How does a nanobody grip a surface where greasy leucine and isoleucine side chains lie among glutamines and charged groups? Covering the first kind is favorable, but each polar group taken out of water needs a new partner. That is the problem at this site on an anti-sigma factor antagonist from Shewanella.

Target: MKMTQNKFSNPQTATTSLVIMPKAMMLANTATLRGAVLKLMNKGINRLVVDLHQVEFIDSSGLSVLISALKRAQQSQGEVVLLNPSNNVRALIELTQLHQIFPIYEDKEAAVEYVNEQARLAFAAEDAQLAH

Starting nanobody: QVQLVESGGGLVQAEGSLRLSCLVSGDYFRGPYQGWYRQAPGKQREFVARIYIFAGEEYADSVRGRFTISKDNSKKTLYLQMGSLQPEDTAVYYCRLPGSGGYWGQGTQVTVSS

The predicted pose of the binder on its target:
Amino acid sequence: MKMTQNKFSNPQTATTSLVIMPKAMMLANTATLRGAVLKLMNKGINRLVVDLHQVEFIDSSGLSVLISALKRAQQSQGEVVLLNPSNNVRALIELTQLHQIFPIYEDKEAAVEYVNEQARLAFAAEDAQLAH
Amino acid sequence: QVQLVESGGGLVQAEGSLRLSCLVSGDYFRGPYQGWYRQAPGKQREFVARIYIFAGEEYADSVRGRFTISKDNSKKTLYLQMGSLQPEDTAVYYCRLPGSGGYWGQGTQVTVSS
């Protein structure tokens, strides 16, 4: 699993990360994947772009990693979006109805723009509250 | 294709109440969260309230205790109940769903007179 610290050039997106998932997300490695994702989020990341382009094998345990990430992100007013699932992985996401709770992007720039706008909205609200 | 229809805005006296509605067409009502945002003249668009699938409701500090977000899944409608309105709440209010393209509707004007 490859996890990239926030590569966005905007300080309002400092709490975001791109996570590149490995070829397999299966029972054998799910605990390791979940732990790594949650450790990243415990360091202050609350917005994830989860890149699935390399994922060839995924089972219900692998899908549960995505749900764990979403639950954790929402506890910190964040979000999780999915990027570039293969046709097979996308079909499983749709069969399990997870496409209804995970936005799925085919274009990295669109996913990044969405996450950046959500971060800007959160940052602007904080600035307004700090002003006398 | 119409995906969001915001309504319920208008002119109201300070300390008054309004209820905003956002009717969502098609399959877009479901998602990890739905939210309300607003933009006052000359200001940046700001977060107002959000309802999450797993984490309940979140409010901006400026509206906490006065506004309540809710939804009716059977009617595919998101609501914002606004109470104790103040002139500072004057803005165009937008509902938003997560998804592609950073979609924003037309919004509904709320004007609070003193």

All structures and binding effects here are predictions and may be mistaken. Numbering is sequential along each chain, and residues belong to the binder unless marked as the target's. CDR1, CDR2 and CDR3 are its binding loops.

## Mutant 1

Q: We change Gly56 to Asp, Glu58 to Gln and Gly99 to Ser. In CDR2, Gly56 has no steady contact and Glu58 rests against target Gln77; in CDR3, Gly99's backbone hydrogen-bonds to target Tyr105. Should we worry?

A: No, binding is predicted to improve, and this becomes the running best. Gln58 adds a hydrogen bond to target Gln77, plausibly offsetting the one lost as Ser99 merely grazes target Pro103. Asp56 finds no steady partner.

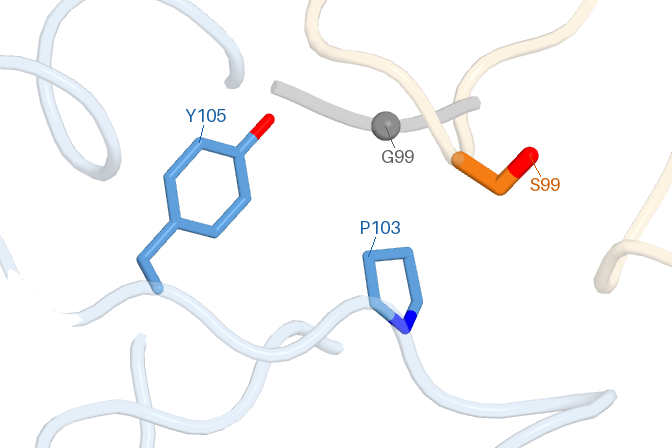
Gly99 to Ser, old in gray and new in orange, with target Pro103 and Tyr105 in blue. Throughout, dashed lines are the polar contacts of just the one model drawn; some don't hold up in repeat predictions, and the text doesn't count them.

## Mutant 2

Q: CDR1's Tyr33 hydrogen-bonds to target Glu79 and Tyr114; CDR2's Tyr52 lies against target Gln74 and Gln77. Are Tyr33 to Trp and Tyr52 to Phe worth keeping?

A: Yes, modelled binding improves, and both stay. Trp33 retains those bonds and reaches target Gln118, while Phe52 keeps target Gln74. Arg50 shifts its hydrogen bond from target Gln118 to target Gln77's backbone. The larger indole may fill the site better.

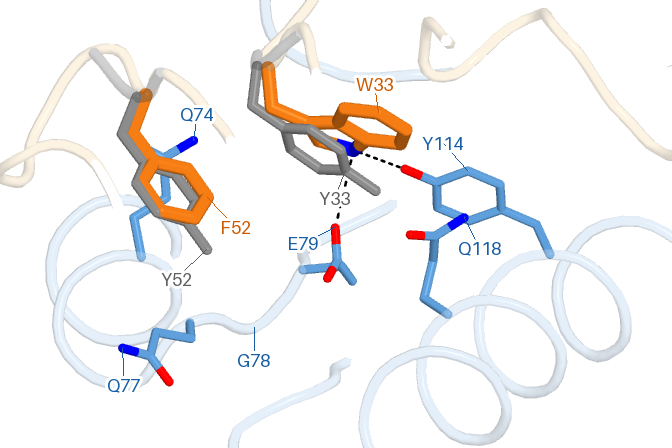
Tyr33 to Trp and Tyr52 to Phe, with target Gln74, Glu79, Tyr114 and Gln118.

## Mutant 3

Q: Pro32 touches target Gln74, Ile101 and Pro103, Arg50 forms a salt bridge with target Glu79, and Pro98 meets target Tyr114. Do Pro32 to Tyr, Arg50 to His and Pro98 to Trp beat the running best?

A: No, this is predicted to be a far poorer binder, with no reliable placement. Crowding and loss of the salt bridge are both plausible causes.

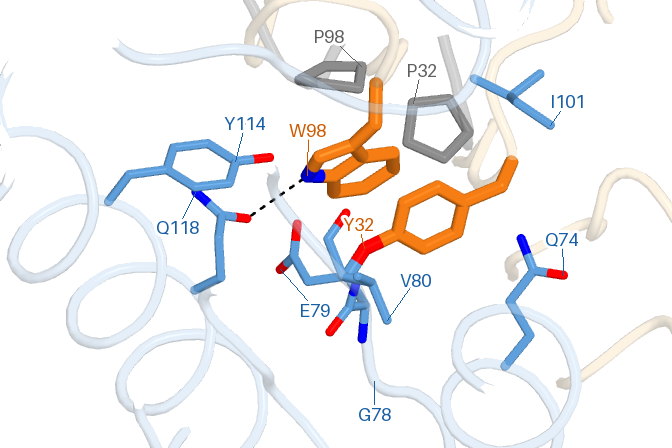
Pro32 to Tyr and Pro98 to Trp, with target Gln74, Ile101 and Tyr114.

## Mutant 4

Q: In CDR2, Ile53 leans on target Ile101, Ala55 on target Gln74 and Gln75, and Gln58 on target Gln77. Do Ile53 to Tyr, Ala55 to Thr and Gln58 to Lys push affinity up or down?

A: Sharply down, in the prediction. No convincing complex forms; perhaps this closely fitted loop cannot take the extra bulk.

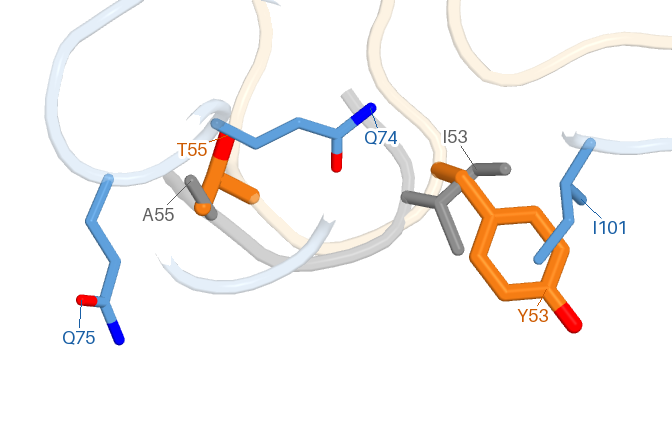
Ile53 to Tyr and Ala55 to Thr, with target Gln74, Gln75 and Ile101.

## Mutant 5

Q: Pro32 and Ile53 both touch target Ile101 and hydrogen-bond through their backbones to target Gln74. What is the impact of Pro32 to Arg with Ile53 to Pro?

A: Computed binding strength falls steeply, and the binding geometry becomes uncertain. Arginine may be too large, and proline may distort CDR2's backbone.

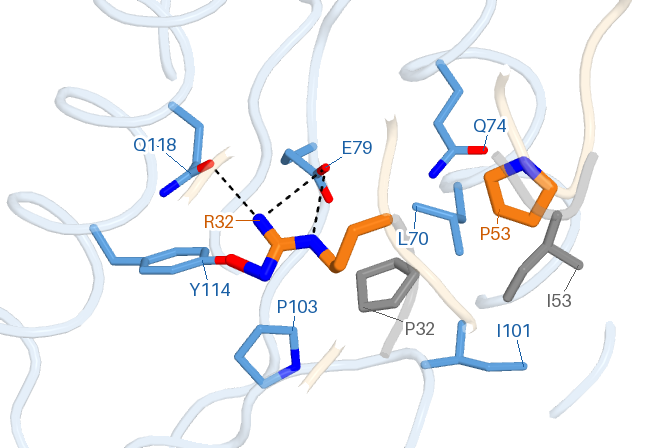
Pro32 to Arg and Ile53 to Pro, with target Leu70, Gln74 and Ile101.

## Mutant 6

Q: At those same neighbors of target Ile101, we try Pro32 to Ala and Ile53 to Leu, plus Tyr28 to Ser where there is no steady contact. Might this wreck binding?

A: No, it is expected to help, and all three carry forward. Ala32 touches target Leu70 and forms a backbone-to-backbone hydrogen bond with target Ile101, while Leu53 preserves isoleucine's contacts. Alanine offers the backbone NH that proline lacks, which may contribute.

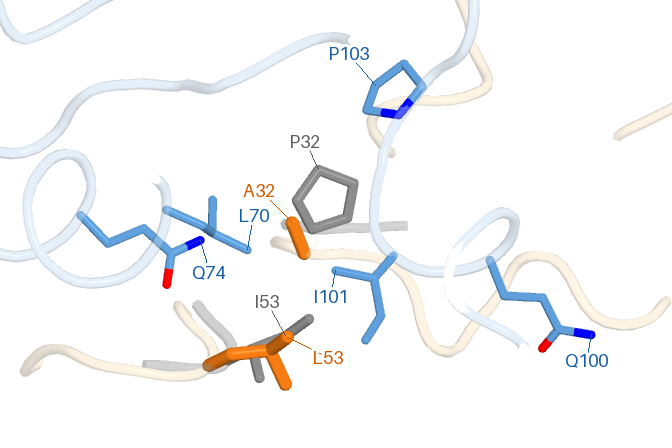
Pro32 to Ala and Ile53 to Leu, with target Leu70, Gln74 and Ile101.

## Mutant 7

Q: In CDR1, Arg30 hydrogen-bonds to target Gln100, which Gly31 only brushes. Would Arg30 to Asn and Gly31 to Lys be worth adopting?

A: Not especially; predicted binding barely changes, and the running best stands. Asn30 loses the bond while Lys31 makes one to target Gln100's backbone, possibly an even trade.

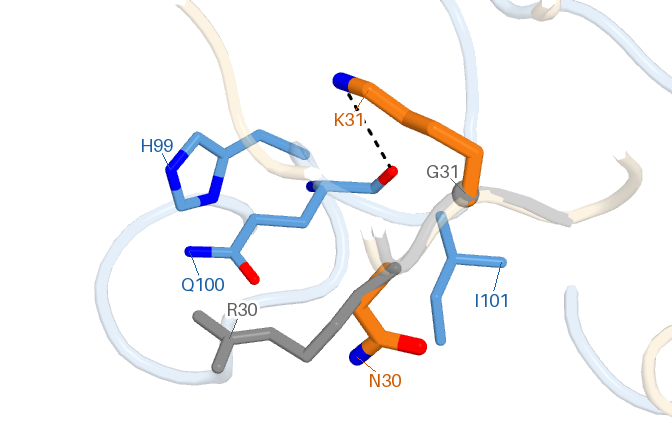
Arg30 to Asn and Gly31 to Lys, with target His99, Gln100 and Ile101.

## Mutant 8

Q: Gly31 skims target Gln100 and Ile101; Arg50 engages target Glu79 and target Gln77's backbone. Do Gly31 to Trp and Arg50 to Tyr make a better binder?

A: No, a much poorer one is predicted, without a dependable pose. Tyrosine cannot supply the salt bridge, though tryptophan's bulk may also matter.

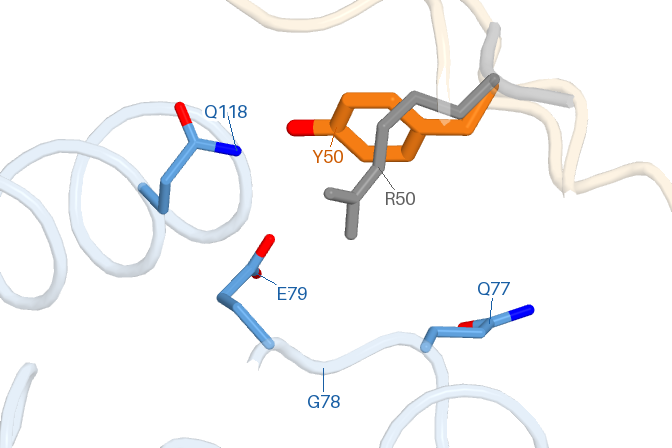
Arg50 to Tyr laid onto the earlier design's pose, with target Gln77, Glu79 and Gln118.

## Mutant 9

Q: Phe52 covers target Gln74 and Gln77, and Leu53 meets target Ile101. Which way do Phe52 to Glu and Leu53 to Phe move affinity?

A: Far down, as modelled. Glu52 hydrogen-bonds to target Gln74 and Phe53 keeps leucine's contacts, but Ala32 and Arg50 lose their bonds to the backbones of target Ile101 and Gln77, respectively. New polar contacts apparently cannot repay a lost ring and disturbed neighbors.

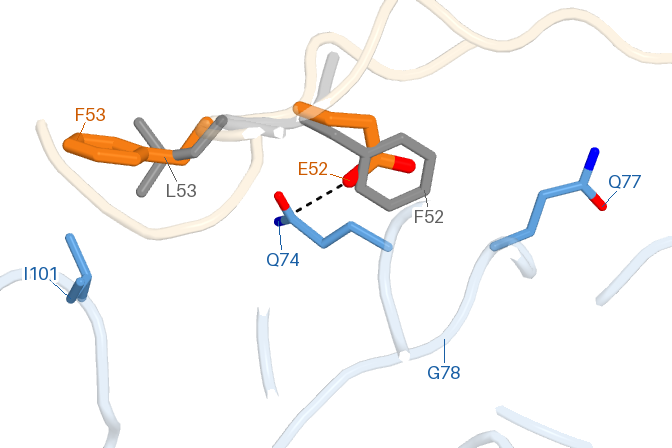
Phe52 to Glu and Leu53 to Phe, with target Gln74, Gln77 and Ile101.

## Mutant 10

Q: Gly31 grazes target Gln100, Phe54 sits on the target helix at Ile67, Leu70 and Lys71, and Pro98 now touches target Pro103. What do Gly31 to Tyr, Phe54 to Trp and Pro98 to Asp do?

A: Predicted binding strength drops greatly, leaving no trustworthy complex. The larger rings may not fit, and aspartate may be costly to bury.

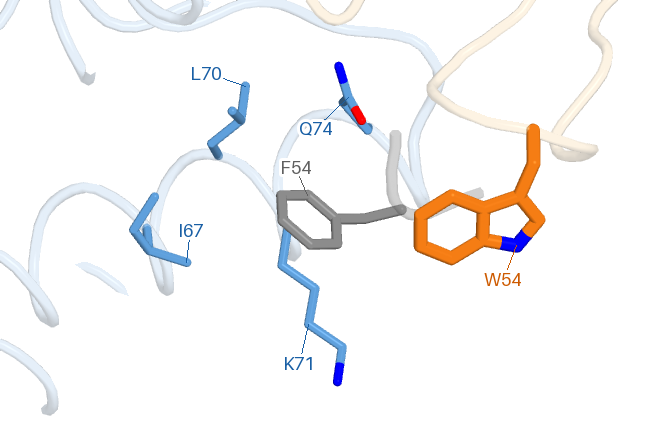
Phe54 to Trp laid onto the earlier design's pose, with target Ile67, Leu70, Lys71 and Gln74.

## Mutant 11

Q: Again Gly31 starts beside target Gln100 and Pro98 against target Pro103, while CDR3's Gly101 has no steady partner. Should Gly31 to Ala, Pro98 to Val and Gly101 to Arg worry us?

A: No, computed binding improves, giving a new running best. Val98 settles against target Tyr114, Arg30 against target Gln100 and Ile101, and Ser99 against target Gln100. This packing may outweigh hydrogen bonds lost by Arg30 and Ala32. Ala31 remains peripheral and Arg101 unengaged.

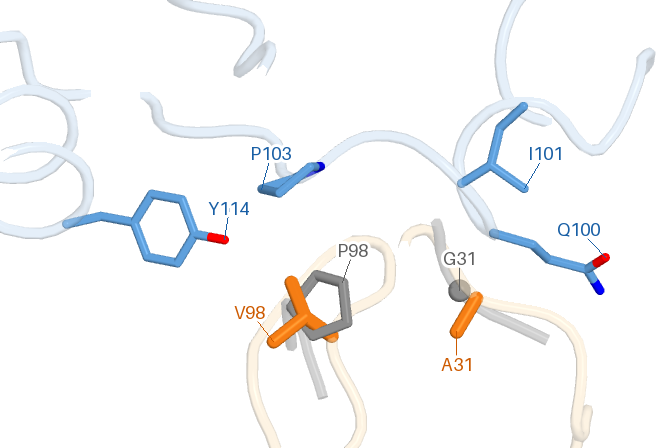
Pro98 to Val and Gly31 to Ala, with target Gln100, Pro103 and Tyr114.

## Mutant 12

Q: Ala55 touches target Gln74 and Gln75; Glu57 has no lasting contact. Are Ala55 to Gly and Glu57 to Ile worth keeping?

A: Yes, predicted binding improves, and both are kept. Gly55 loses its contacts, Ile57 only brushes target Gln77, and Ser100 gains packing against target Ile104. The local contacts do not explain the gain.

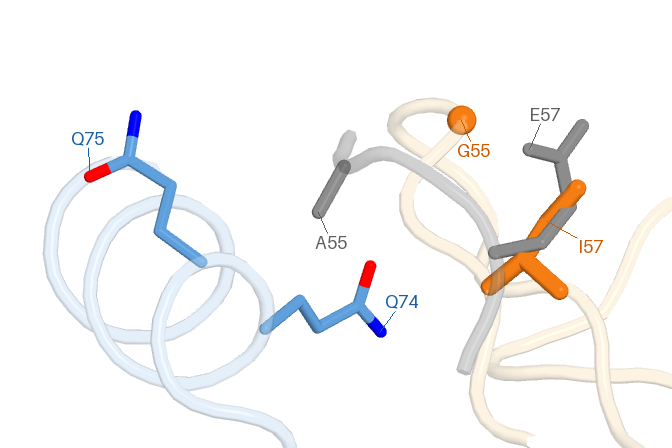
Ala55 to Gly and Glu57 to Ile, with target Gln74 and Gln75.

## Mutant 13

Q: Ser28 now rests on target Gln100, Ala31 skims it, and Val98 meets target Tyr114. Do Ser28 to Gly, Ala31 to Val and Val98 to Ala improve on the running best?

A: No, the modelled binder is far poorer. Gly28 lets go, Val31 and Ala98 make only glancing contact, and Ser100 loses a backbone bond to target His99. Shrinking residues 28 and 98 may loosen both loops.

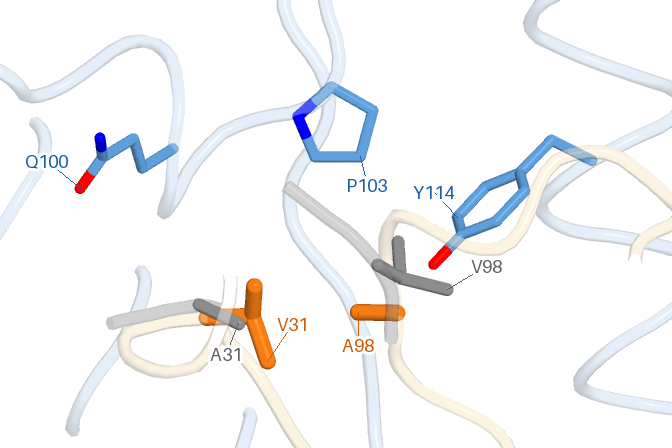
Val98 to Ala and Ala31 to Val, with target Gln100, Pro103 and Tyr114.

## Mutant 14

Q: Arg30 lies against target Ile101, Ala31 grazes it, and Asp56 now touches target Gln74. Do Arg30 to Asn, Ala31 to Pro and Asp56 to Gly raise or lower affinity?

A: They lower predicted affinity. Asn30 and Pro31 scarcely reach the target, and Gly56 disengages. The lost packing probably outweighs a new bond from Asp27's backbone to target Gln100.

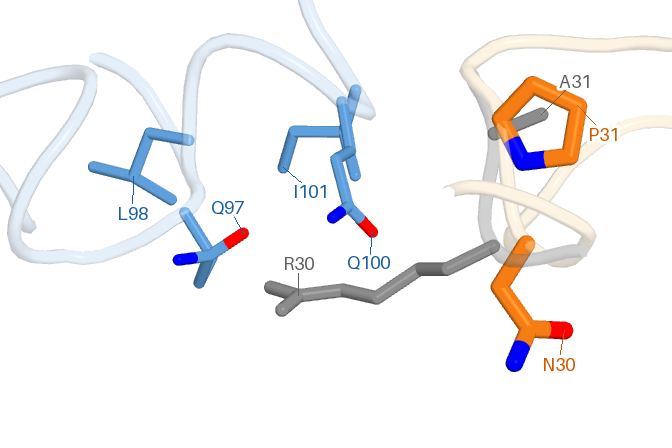
Arg30 to Asn and Ala31 to Pro, with target Gln100 and Ile101.

## Mutant 15

Q: Ala32 contacts target Ile101, Phe54 contacts target Leu70 and Lys71, and both backbones bond to target Gln74. How do Ala32 to Tyr and Phe54 to Gln affect binding?

A: Its computed strength decreases greatly, and no pose is credible. Tyrosine may overfill a tight space while glutamine gives up hydrophobic cover.

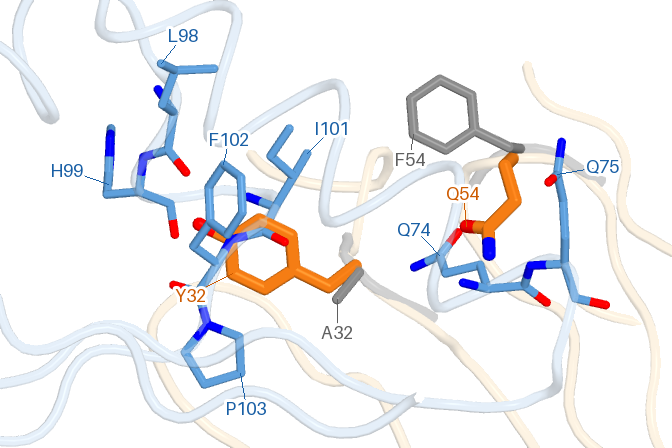
Ala32 to Tyr and Phe54 to Gln laid onto the earlier design's pose, with target Gln74, Ile101 and Pro103.

## Mutant 16

Q: Ser28 touches target Gln100, Arg30 target Ile101, and Phe52 target Gln74 and Gln77. Are Ser28 to Thr, Arg30 to Asn and Phe52 to Gly cause for concern?

A: Yes, binding is predicted to worsen severely. Thr28 holds its contact, but Asn30 and Gly52 hardly touch. Trp33 loses its bond to target Tyr114, and Phe54 its bond to target Gln74, suggesting that the missing ring supports its neighbors.

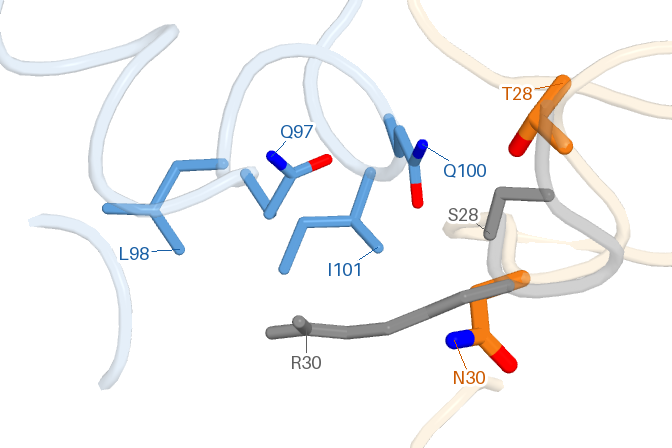
Arg30 to Asn and Ser28 to Thr, with target Gln100 and Ile101.

## Mutant 17

Q: Ser28 and Ser99 both touch target Gln100, and Arg50 pairs with target Glu79. Should we adopt Ser28 to Gly, Arg50 to Pro and Ser99 to Arg?

A: No, predicted binding declines steeply, and the binder cannot be placed reliably. Proline removes the salt bridge and may deform the backbone, though its companions could share the blame.

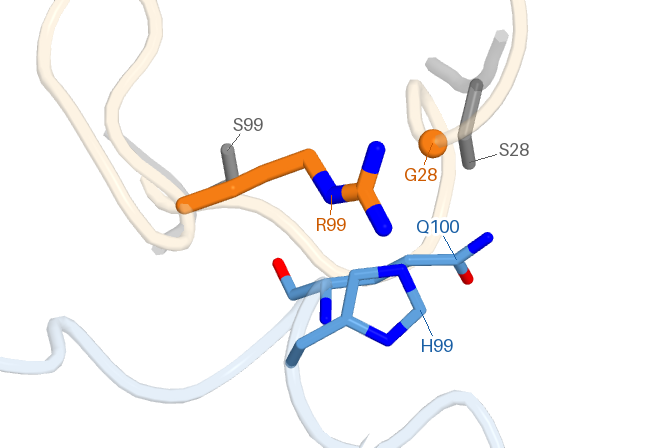
Ser99 to Arg and Ser28 to Gly laid onto the earlier design's pose, with target His99 and Gln100.

## What this target wants

The overall best is mutant 12, predicted to bind far better than the start, with a confidently modelled interface.

Its sequence: QVQLVESGGGLVQAEGSLRLSCLVSGDSFRAAWQGWYRQAPGKQREFVARIFLFGDIQYADSVRGRFTISKDNSKKTLYLQMGSLQPEDTAVYYCRLVSSRGYWGQGTQVTVSS

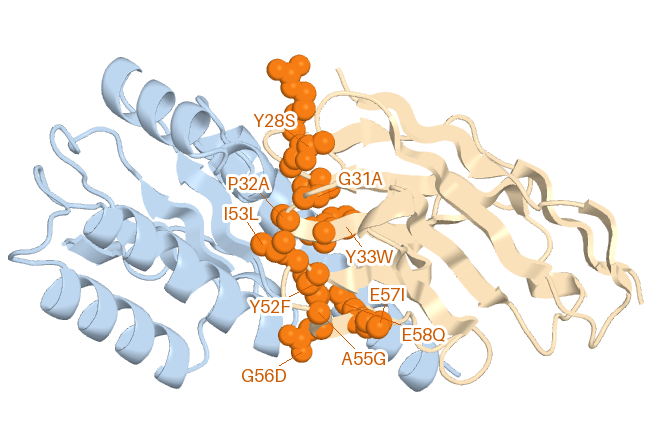
The final complex, target pale blue and binder pale orange, with side chains that differ from the start as orange spheres.

Because replacements always come in groups, single-position preferences are inferences. The predictions favor a core in which the backbones of Ala32, Leu53 and Phe54 hydrogen-bond to target Gln74. They favor a small residue at 32 and an aliphatic one at 53 against target Ile101, with phenylalanine at 54 over target Leu70 and Lys71.

Around that core, they favor an aromatic ring at 52 across target Gln74 and Gln77, Arg50 paired with target Glu79, and Trp33 and Val98 at target Tyr114. Ser28 and Ser99 sit against target Gln100, while framework Tyr37 and Phe47 cover target Leu121.

They disfavor mutants that remove Arg50 or the ring at 52, replace Phe54, put a large residue at 32, or introduce aromatics at 31 or 53.